Design review of a nanobody against a TetR/AcrR family protein

The target was a TetR/AcrR family transcriptional regulator C-terminal ligand-binding domain-containing protein from Actinomycetes.

Target sequence: MAAYRRLATTAPLPDTGTLRGDVLELLRGANRHWSSPLGAILRELLSAAGGATDFLAQLQDRSGEAAAAPWLTVLGRAVARGEVAPEALHPRVATVAVVLLRNEFVVRGVPTAPDDVLVEITDEVYLPLVRSRGTAPG

Starting nanobody, numbered sequentially along the chain: EVQLQASGGGLVQAGGSLRLSCAASRSILDFILMGWYRQAPGKQRELVASIVNDGTTFYPDSVKGRFAISRDNAENTVYLQMNSLKPEDTAVYYCNTRTFRGGSFWGQGTQVTVSS

In silico complex, binder last:
């Protein structure tokens, strides 16, 4: 438990001035982490546990909360500056991009995700979802 | 399950100052975004200040340079310092928060009246 929580990243949050830029940088950071030797070990541990034990559920809950915080923070800044509606600020919405990236590693078994996949997740899924929340412009 | 208590409103002369407080029933470290809104009679509620959990603040042009949002994590309280008040700042002021778990919570309003 303690060792896994210490492996959860606390890297400085991106502040590129736009939501798109911040999300891409978060995805690139997550991609580097999951591509690293340590990330490969973590994936093997999660796979070996089968994903359904009380221990794994506790680990995922605590790790998931820490992993969601950067996504919620960058989205909160975008809301605060008026780039997106406050209704976008929901944990399921904020984390959809990293969930899709996780699928590349956990399900499809890639050693790293190509950058154009990160761009695709951002531009085709994340931004349309976030921008559709609340009242659409005109 | 977050309760917010706004206070500090009152009657003030134009050019004066007021400080509003928004006390939370739980740790404000659980909040992503905290904001102050105001609503004058017959008008829509409008944002006047916001603060993100990383300390970043935002203000619309109508109050920029006159209003300042801040927070005290130890007291679980968010503040709005209002300076150089104008009669058009007269409104009921509300605080709002959004939590990391997706909830949105509003405080009861506090009346600010600015006389000329």
């Amino acid at each position: 438990m303690a060792a896994y929580r210490r492996l959860a990243t606390t890297a400085p949050l991106p502040d590129t001035g736009t939501l798109r830029g911040d999300v891409l940088e978060l995805l690139r950071g997550a991609n580097r982490h999951w591509s690293s030797p340590l990330g490969a070990i973590l994936r093997e541990l999660l796979s070996a546990a089968g994903g359904a034990t009380d221990f794994l559920a506790q680990l995922q809950d605590r790790s998931g909360e820490a992993a969601a915080a950067p996504w919620l923070t960058v989205l909160g800044r975008a809301v605060a500056r008026g780039e997106v509606a406050p209704e976008a600020l929901h944990p399921r919405v904020a984390t959809v991009a990293v969930v899709l990236l996780r699928n590349e590693f956990v399900v499809r078994g890639v050693p790293t995700a190509p950058d154009d996949v990160l761009v695709e997740i951002t531009d085709e899924v994340y931004l349309p979802l976030v921008r559709s929340r609340g009242t659409a412009p005109g | 399950e977050v309760q917010l208590q706004a206070s500090g409103g009152g009657l003030v002369q134009a050019g004066g100052s007021l400080r509003l407080s928004c006390a939370a029933s739980r740790s404000i470290l659980d909040f992503i975004l905290m904001g102050w809104y105001r609503q004058a009679p017959g008008k829509q509620r409008e944002l006047v200040a916001s603060i993100v959990n990383d300390g970043t603040t935002f203000y619309p042009d109508s109050v920029k340079g006159r209003f300042a949002i801040s927070r005290d994590n130890a007291e679980n309280t968010v503040y709005l310092q209002m300076n150089s008040l104008k009669p058009e700042d007269t409104a009921v002021y509300y605080c709002n928060t959004r939590t990391f778990r997706g909830g949105s919570f509003w405080g009861q309003g506090t009346q600010v009246t600015v006389s000329s």

Every structure and binding outcome here came from prediction, and none was measured.

1. The first mutant carried R98E in CDR3, where the binder's Arg98 lay against target Pro86 and Leu89 and hydrogen-bonded to the Pro86 backbone. The swap was predicted to weaken binding relative to the starting design, and no reliable pose emerged. Glutamate cannot donate that hydrogen bond, and the target's nearby Glu87 may have repelled it.

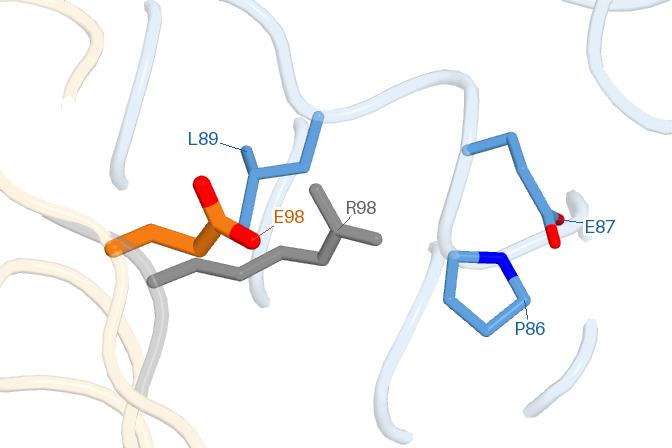
R98E beside target Pro86, Glu87 and Leu89, with the old side chain gray, the new one orange and target residues blue. Here and below, any dashes link polar atoms that lie close in one sampled model; the text counts only contacts that most of the models share.

2. V52H replaced a CDR2 valine that rested on Gly76 and Arg77 of a target helix. Predicted binding was much weaker, and the nanobody could not be placed with confidence. Glycine lets a partner come close to the helix backbone, and a larger, more polar ring probably did not fit there.

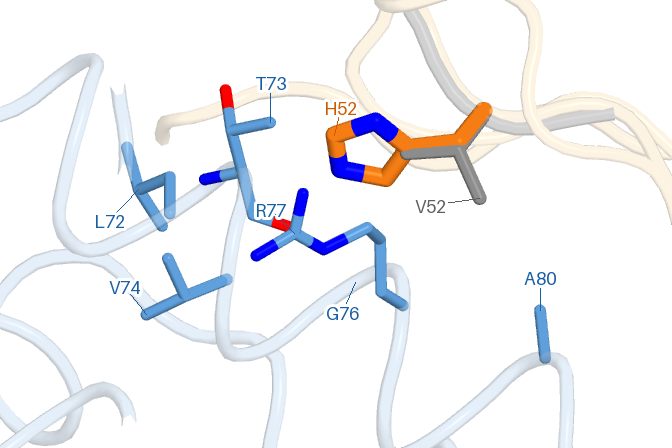
V52H laid onto the earlier design's pose, near target Thr73, Gly76, Arg77 and Ala80.

3. In CDR3, R101P exchanged an arginine that formed a salt bridge with target Glu65. This mutant was a far poorer predicted binder, with no dependable pose. Proline both removes the charge and restricts the backbone, so either the missing bridge or a distorted loop could have been responsible.

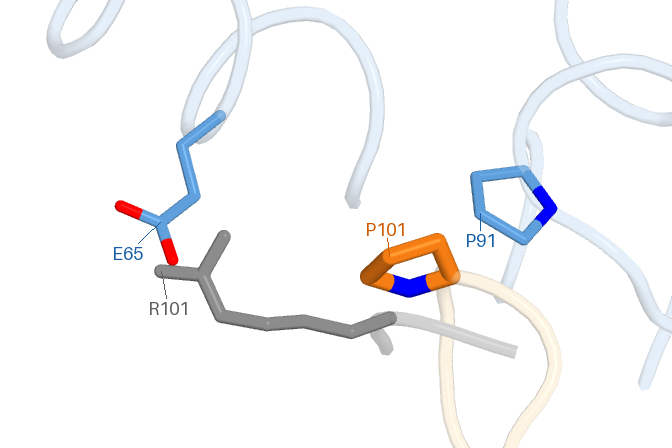
R101P overlaid on the earlier design's pose, with target Glu65 and Pro91.

4. T56N/F58M/R101N altered two binder loops. In CDR2, Thr56 grazed target Arg77 and Phe58 sat against Ala80 and Arg81, while Arg101 in CDR3 paired with target Glu65. Together the swaps were expected to hurt badly, and the new contacts were uncertain. Losing the aromatic ring or the positive charge may have mattered, but the effects could not be separated.

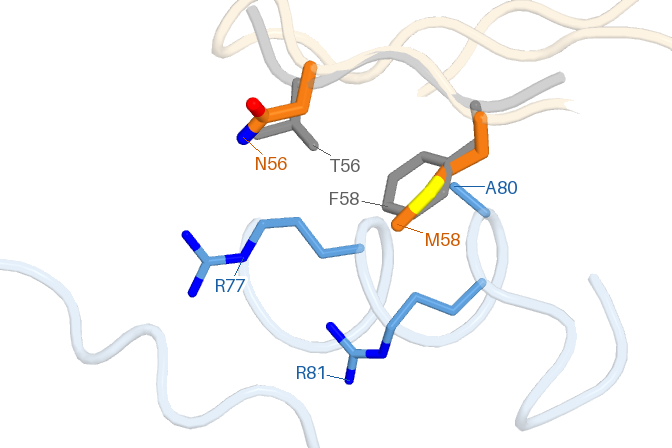
F58M and T56N with target Arg77, Ala80 and Arg81.

5. V52I added one carbon to the binder's valine over target Gly76 and Arg77. It was predicted to diminish binding, so the starting design remained the running best. No trustworthy pose was found. Isoleucine cost less than histidine had, which suggested a tight space where even a modest hydrophobic extension was unwelcome.

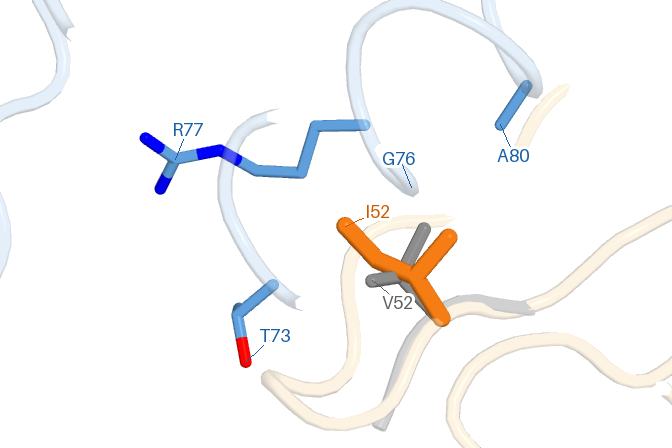
V52I placed on the earlier design's pose, beside target Thr73, Gly76, Arg77 and Ala80.

6. R98H put histidine in place of the CDR3 arginine that contacted target Pro86 and Leu89 and hydrogen-bonded to the Pro86 backbone. Predicted binding was stronger, and this mutant became the running best. His98 lay against target Leu89 without the hydrogen bond, which was evidently dispensable. A compact, largely neutral ring may have suited this nonpolar patch better than either charged side chain.

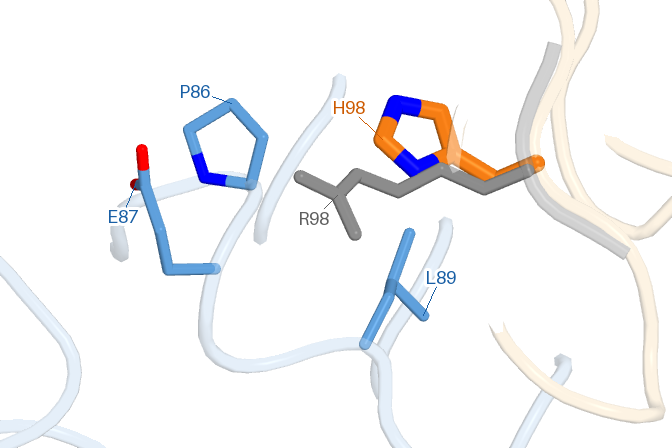
R98H next to target Pro86, Glu87 and Leu89.

7. I32V shortened a CDR1 side chain that nestled against target Leu72 and Leu89. The swap was predicted to boost binding and was carried forward with R98H. Val32 touched the same leucines, so the contacts alone did not explain the gain. Perhaps the smaller hydrophobic group fitted with less crowding.

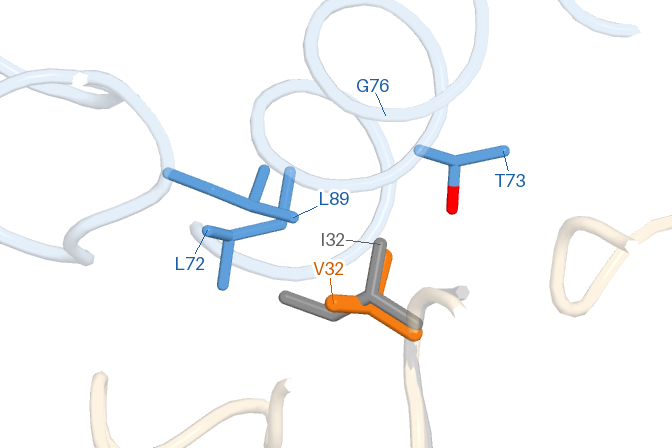
I32V among target Leu72, Thr73, Gly76 and Leu89.

8. D54Q changed the CDR2 aspartate that leaned on target Thr73 and made a salt bridge with Arg77. Compared with the running best, predicted binding was far weaker, and the pose was unresolved. Glutamine is longer and uncharged, so it probably could not replace the short ionic link to the helix.

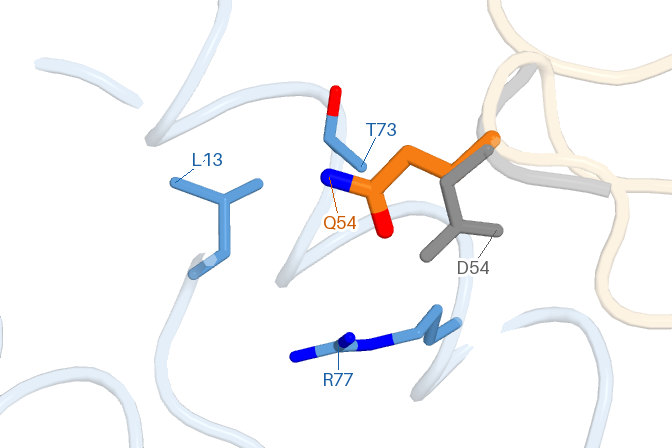
D54Q superimposed on the earlier design's pose, with target Leu13, Thr73 and Arg77.

9. V32Y/V52Q/N53L spanned CDR1 and CDR2. The binder's Val32 had touched target Leu72 and Leu89, its Val52 had covered Gly76 and Arg77, and its Asn53 had hydrogen-bonded to Thr73. The combination was predicted to weaken binding greatly. Tyr32 kept both target leucines, but Gln52 moved to target Ala80 and Leu53 found no lasting partner. In the shifted pose, binder framework residues Tyr37 and Trp106 reached target Pro86, and binder Arg45 paired with Glu87, while the binder's Asp54 lost Thr73 and Arg77. Bulk at the two valine sites plausibly displaced CDR2, and the added contacts did not compensate.

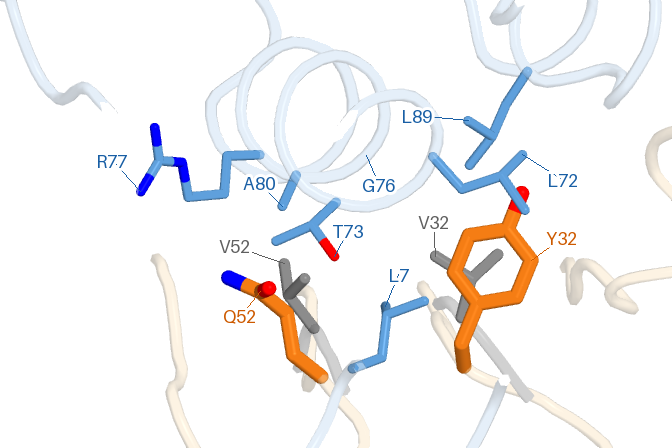
V32Y and V52Q with target Leu72, Gly76, Arg77, Ala80 and Leu89.

10. G102D introduced a side chain at a CDR3 glycine that only brushed target His90 and Pro91. It was expected to hurt severely, and it left no convincing pose. Aspartate may have crowded the target loop, or CDR3 may have needed a backbone shape that glycine adopts most easily.

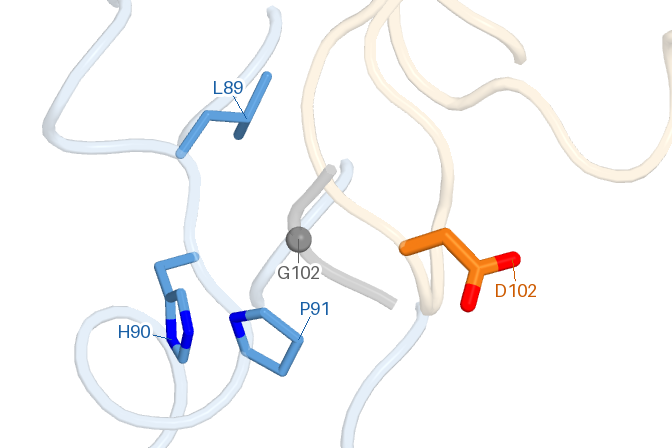
G102D laid onto the earlier design's pose, facing target Leu89, His90 and Pro91.

11. L33I/F58D/F100D reached all three binder loops. Leu33 had contacted target Val79 and Leu89, Phe58 target Ala80 and Arg81, and Phe100 target Ala69 and Leu72. The result was a much poorer predicted binder whose placement was uncertain. Putting a charge against the nonpolar Ala69 and Leu72 was one plausible cost, although none of these swaps was tested alone.

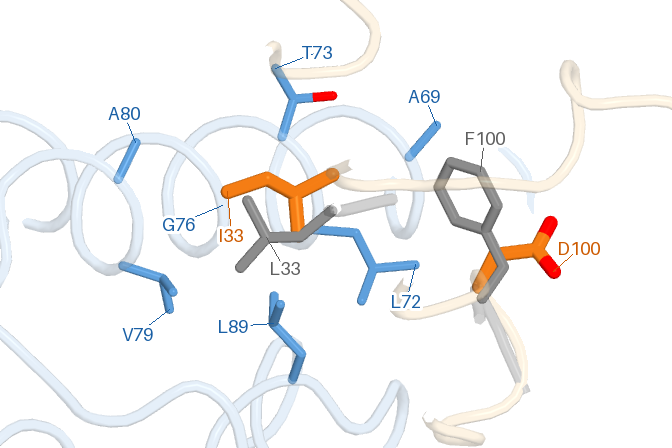
L33I and F100D with target Ala69, Leu72, Val79 and Leu89.

12. G102M placed a flexible, uncharged side chain on the binder's glycine at the edge of target His90 and Pro91. Predicted binding was much weaker, with no pose reliable enough to read. Since methionine fared as aspartate had, lack of room or lost backbone freedom seemed a likelier cause than charge.

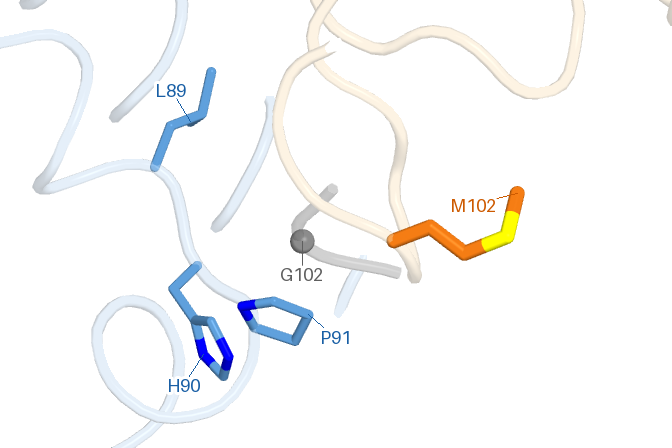
G102M overlaid on the earlier design's pose, near target Leu89, His90 and Pro91.

13. F58Y/F100W/R101I enlarged two binder aromatics, Phe58 on target Ala80 and Arg81 and Phe100 on target Ala69 and Leu72. It also replaced Arg101, which in the running best now only skimmed target Pro91. The set was predicted to diminish binding sharply. Both new rings kept the old partners, Tyr58 added target Arg77, and Ile101 lightly touched target His90 and Pro91. These contacts offered no clear reason for the drop.

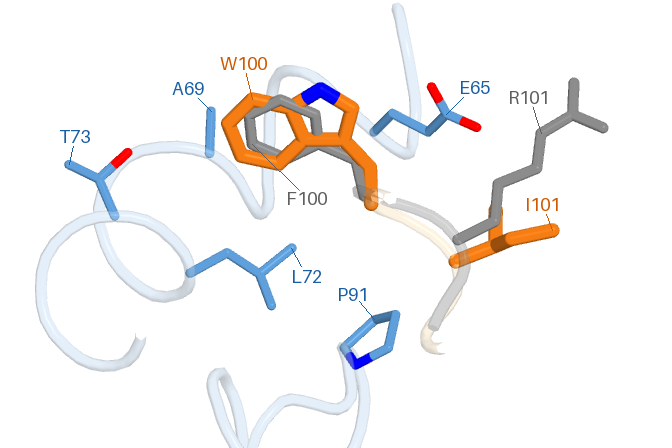
F100W and R101I with target Glu65, Ala69, Leu72 and Pro91.

14. F58Y alone added a hydroxyl to the CDR2 ring lying on target Ala80 and Arg81. Predicted binding was essentially unchanged, and the running best kept phenylalanine. Tyr58 met the same target residues. That tolerance pointed to F100W, R101I or both as the source of the previous mutant's loss, perhaps through extra bulk or the removal of positive charge.

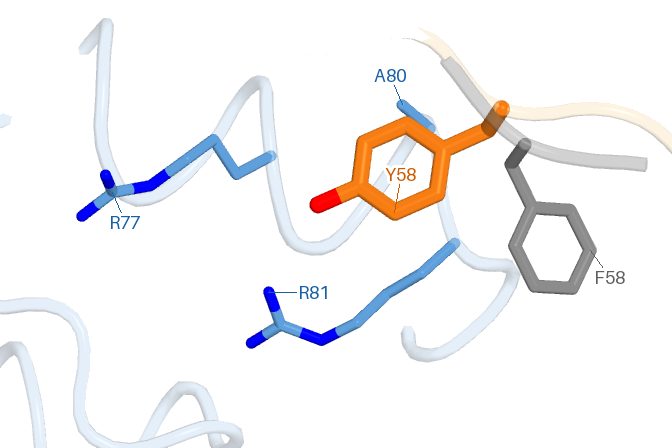
F58Y beside target Arg77, Ala80 and Arg81.

15. G102A added just a methyl group where the binder's glycine passed target His90 and Pro91. The swap was predicted to weaken binding substantially, and Ala102 made no persistent contact with the target. With acidic, long and tiny side chains all costly, CDR3 probably depended on glycine itself, for its backbone angles or its close approach.

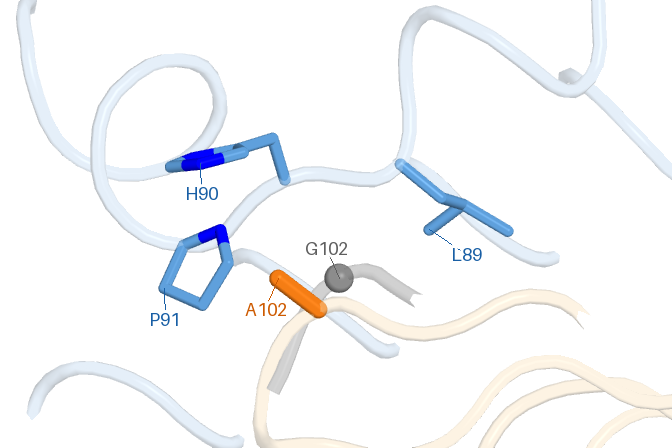
G102A with target Leu89, His90 and Pro91.

16. D54S substituted a small polar residue for the CDR2 aspartate that touched target Thr73 and paired with Arg77. This was a far poorer predicted binder. The nanobody adopted a different pose, in which its Ser54 merely grazed target Ala69. Neither serine nor glutamine had stood in for aspartate, suggesting that the salt bridge helped to position CDR2.

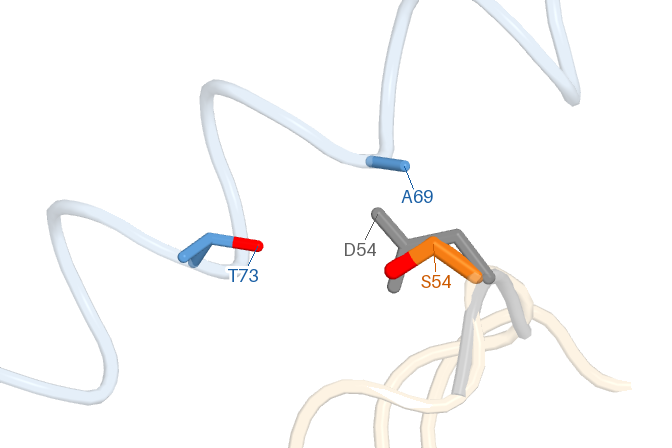
D54S with the old binder laid onto the new pose, near target Ala69 and Thr73.

17. S50L/D54E/T56V fell entirely within CDR2. Ser50 and Thr56 made glancing contact with target Ala80 and Arg77 respectively, and Asp54 engaged target Thr73 and Arg77. The swaps were expected to hurt considerably, and no credible pose resulted. Keeping the negative charge was not enough here. Glutamate's extra length may have misaligned the bridge, but either hydrophobic swap could also have been to blame.

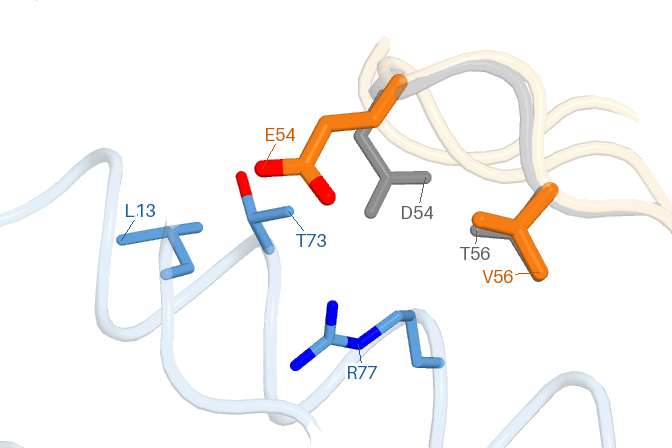
D54E and T56V set on the earlier design's pose, with target Leu13, Thr73 and Arg77.

18. F58E/R101K/G103R combined one CDR2 swap with two in CDR3. Phe58 had rested on target Ala80 and Arg81, Arg101 had scarcely reached target Pro91, and Gly103 had no stable target contact. The combination was predicted to strengthen binding and became the running best. Glu58 still lay on target Ala80 and Arg81, Lys101 settled against target Glu65 in a salt bridge, and Arg103 had no consistent partner. The restored bridge may have helped, as may an acid near the target's arginines, but no single swap could be credited.

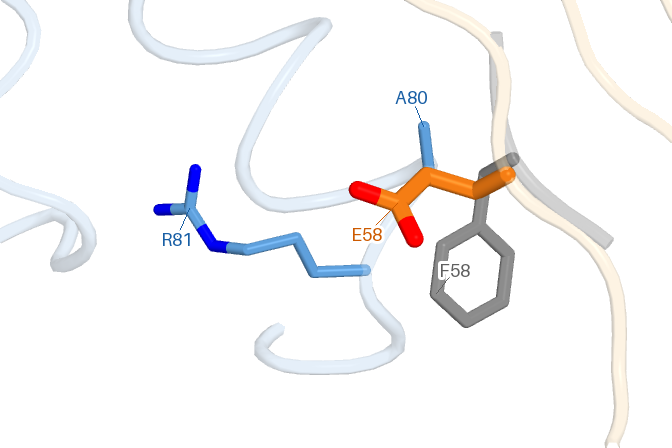
F58E against target Ala80 and Arg81.

The best design overall carried I32V/F58E/R98H/R101K/G103R. It was a far better predicted binder than the starting nanobody, and its interface was modelled with confidence.

Final sequence: EVQLQASGGGLVQAGGSLRLSCAASRSILDFVLMGWYRQAPGKQRELVASIVNDGTTEYPDSVKGRFAISRDNAENTVYLQMNSLKPEDTAVYYCNTHTFKGRSFWGQGTQVTVSS

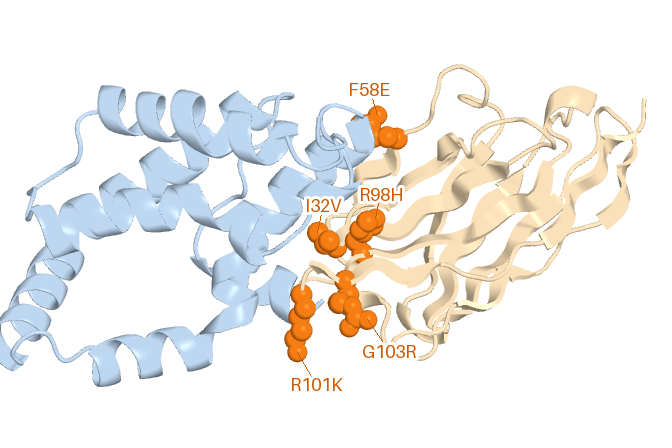
The whole final complex, with the target pale blue, the binder pale orange and side chains that differ from the start as orange spheres.

For this target, the predictions favored compact hydrophobic contacts flanked by salt bridges. In the binder's CDR1, Val32 covered target Leu72 and Leu89 and did better than isoleucine, while Leu33 met target Val79 and Leu89. In CDR2, the preference was for a small valine at 52 over target Gly76 and for aspartate at 54 opposite target Arg77. Binder position 58 was more permissive, accepting phenylalanine, tyrosine or, alongside other swaps, glutamate. Binder Leu29 and Thr56 also touched target Met1 and Arg77 respectively, although their contributions were never isolated.

In CDR3, the predictions favored histidine at 98 against target Pro86 and Leu89, and glycine at 102. Phenylalanine at 100 on target Ala69 and Leu72, and a positive residue at 101 within reach of target Glu65, also looked worth keeping, though that evidence came mostly from combined swaps. The changes to avoid, by these predictions, were larger residues at binder position 52, neutral replacements at 54, glutamate at 98, proline at 101 and a side chain at 102.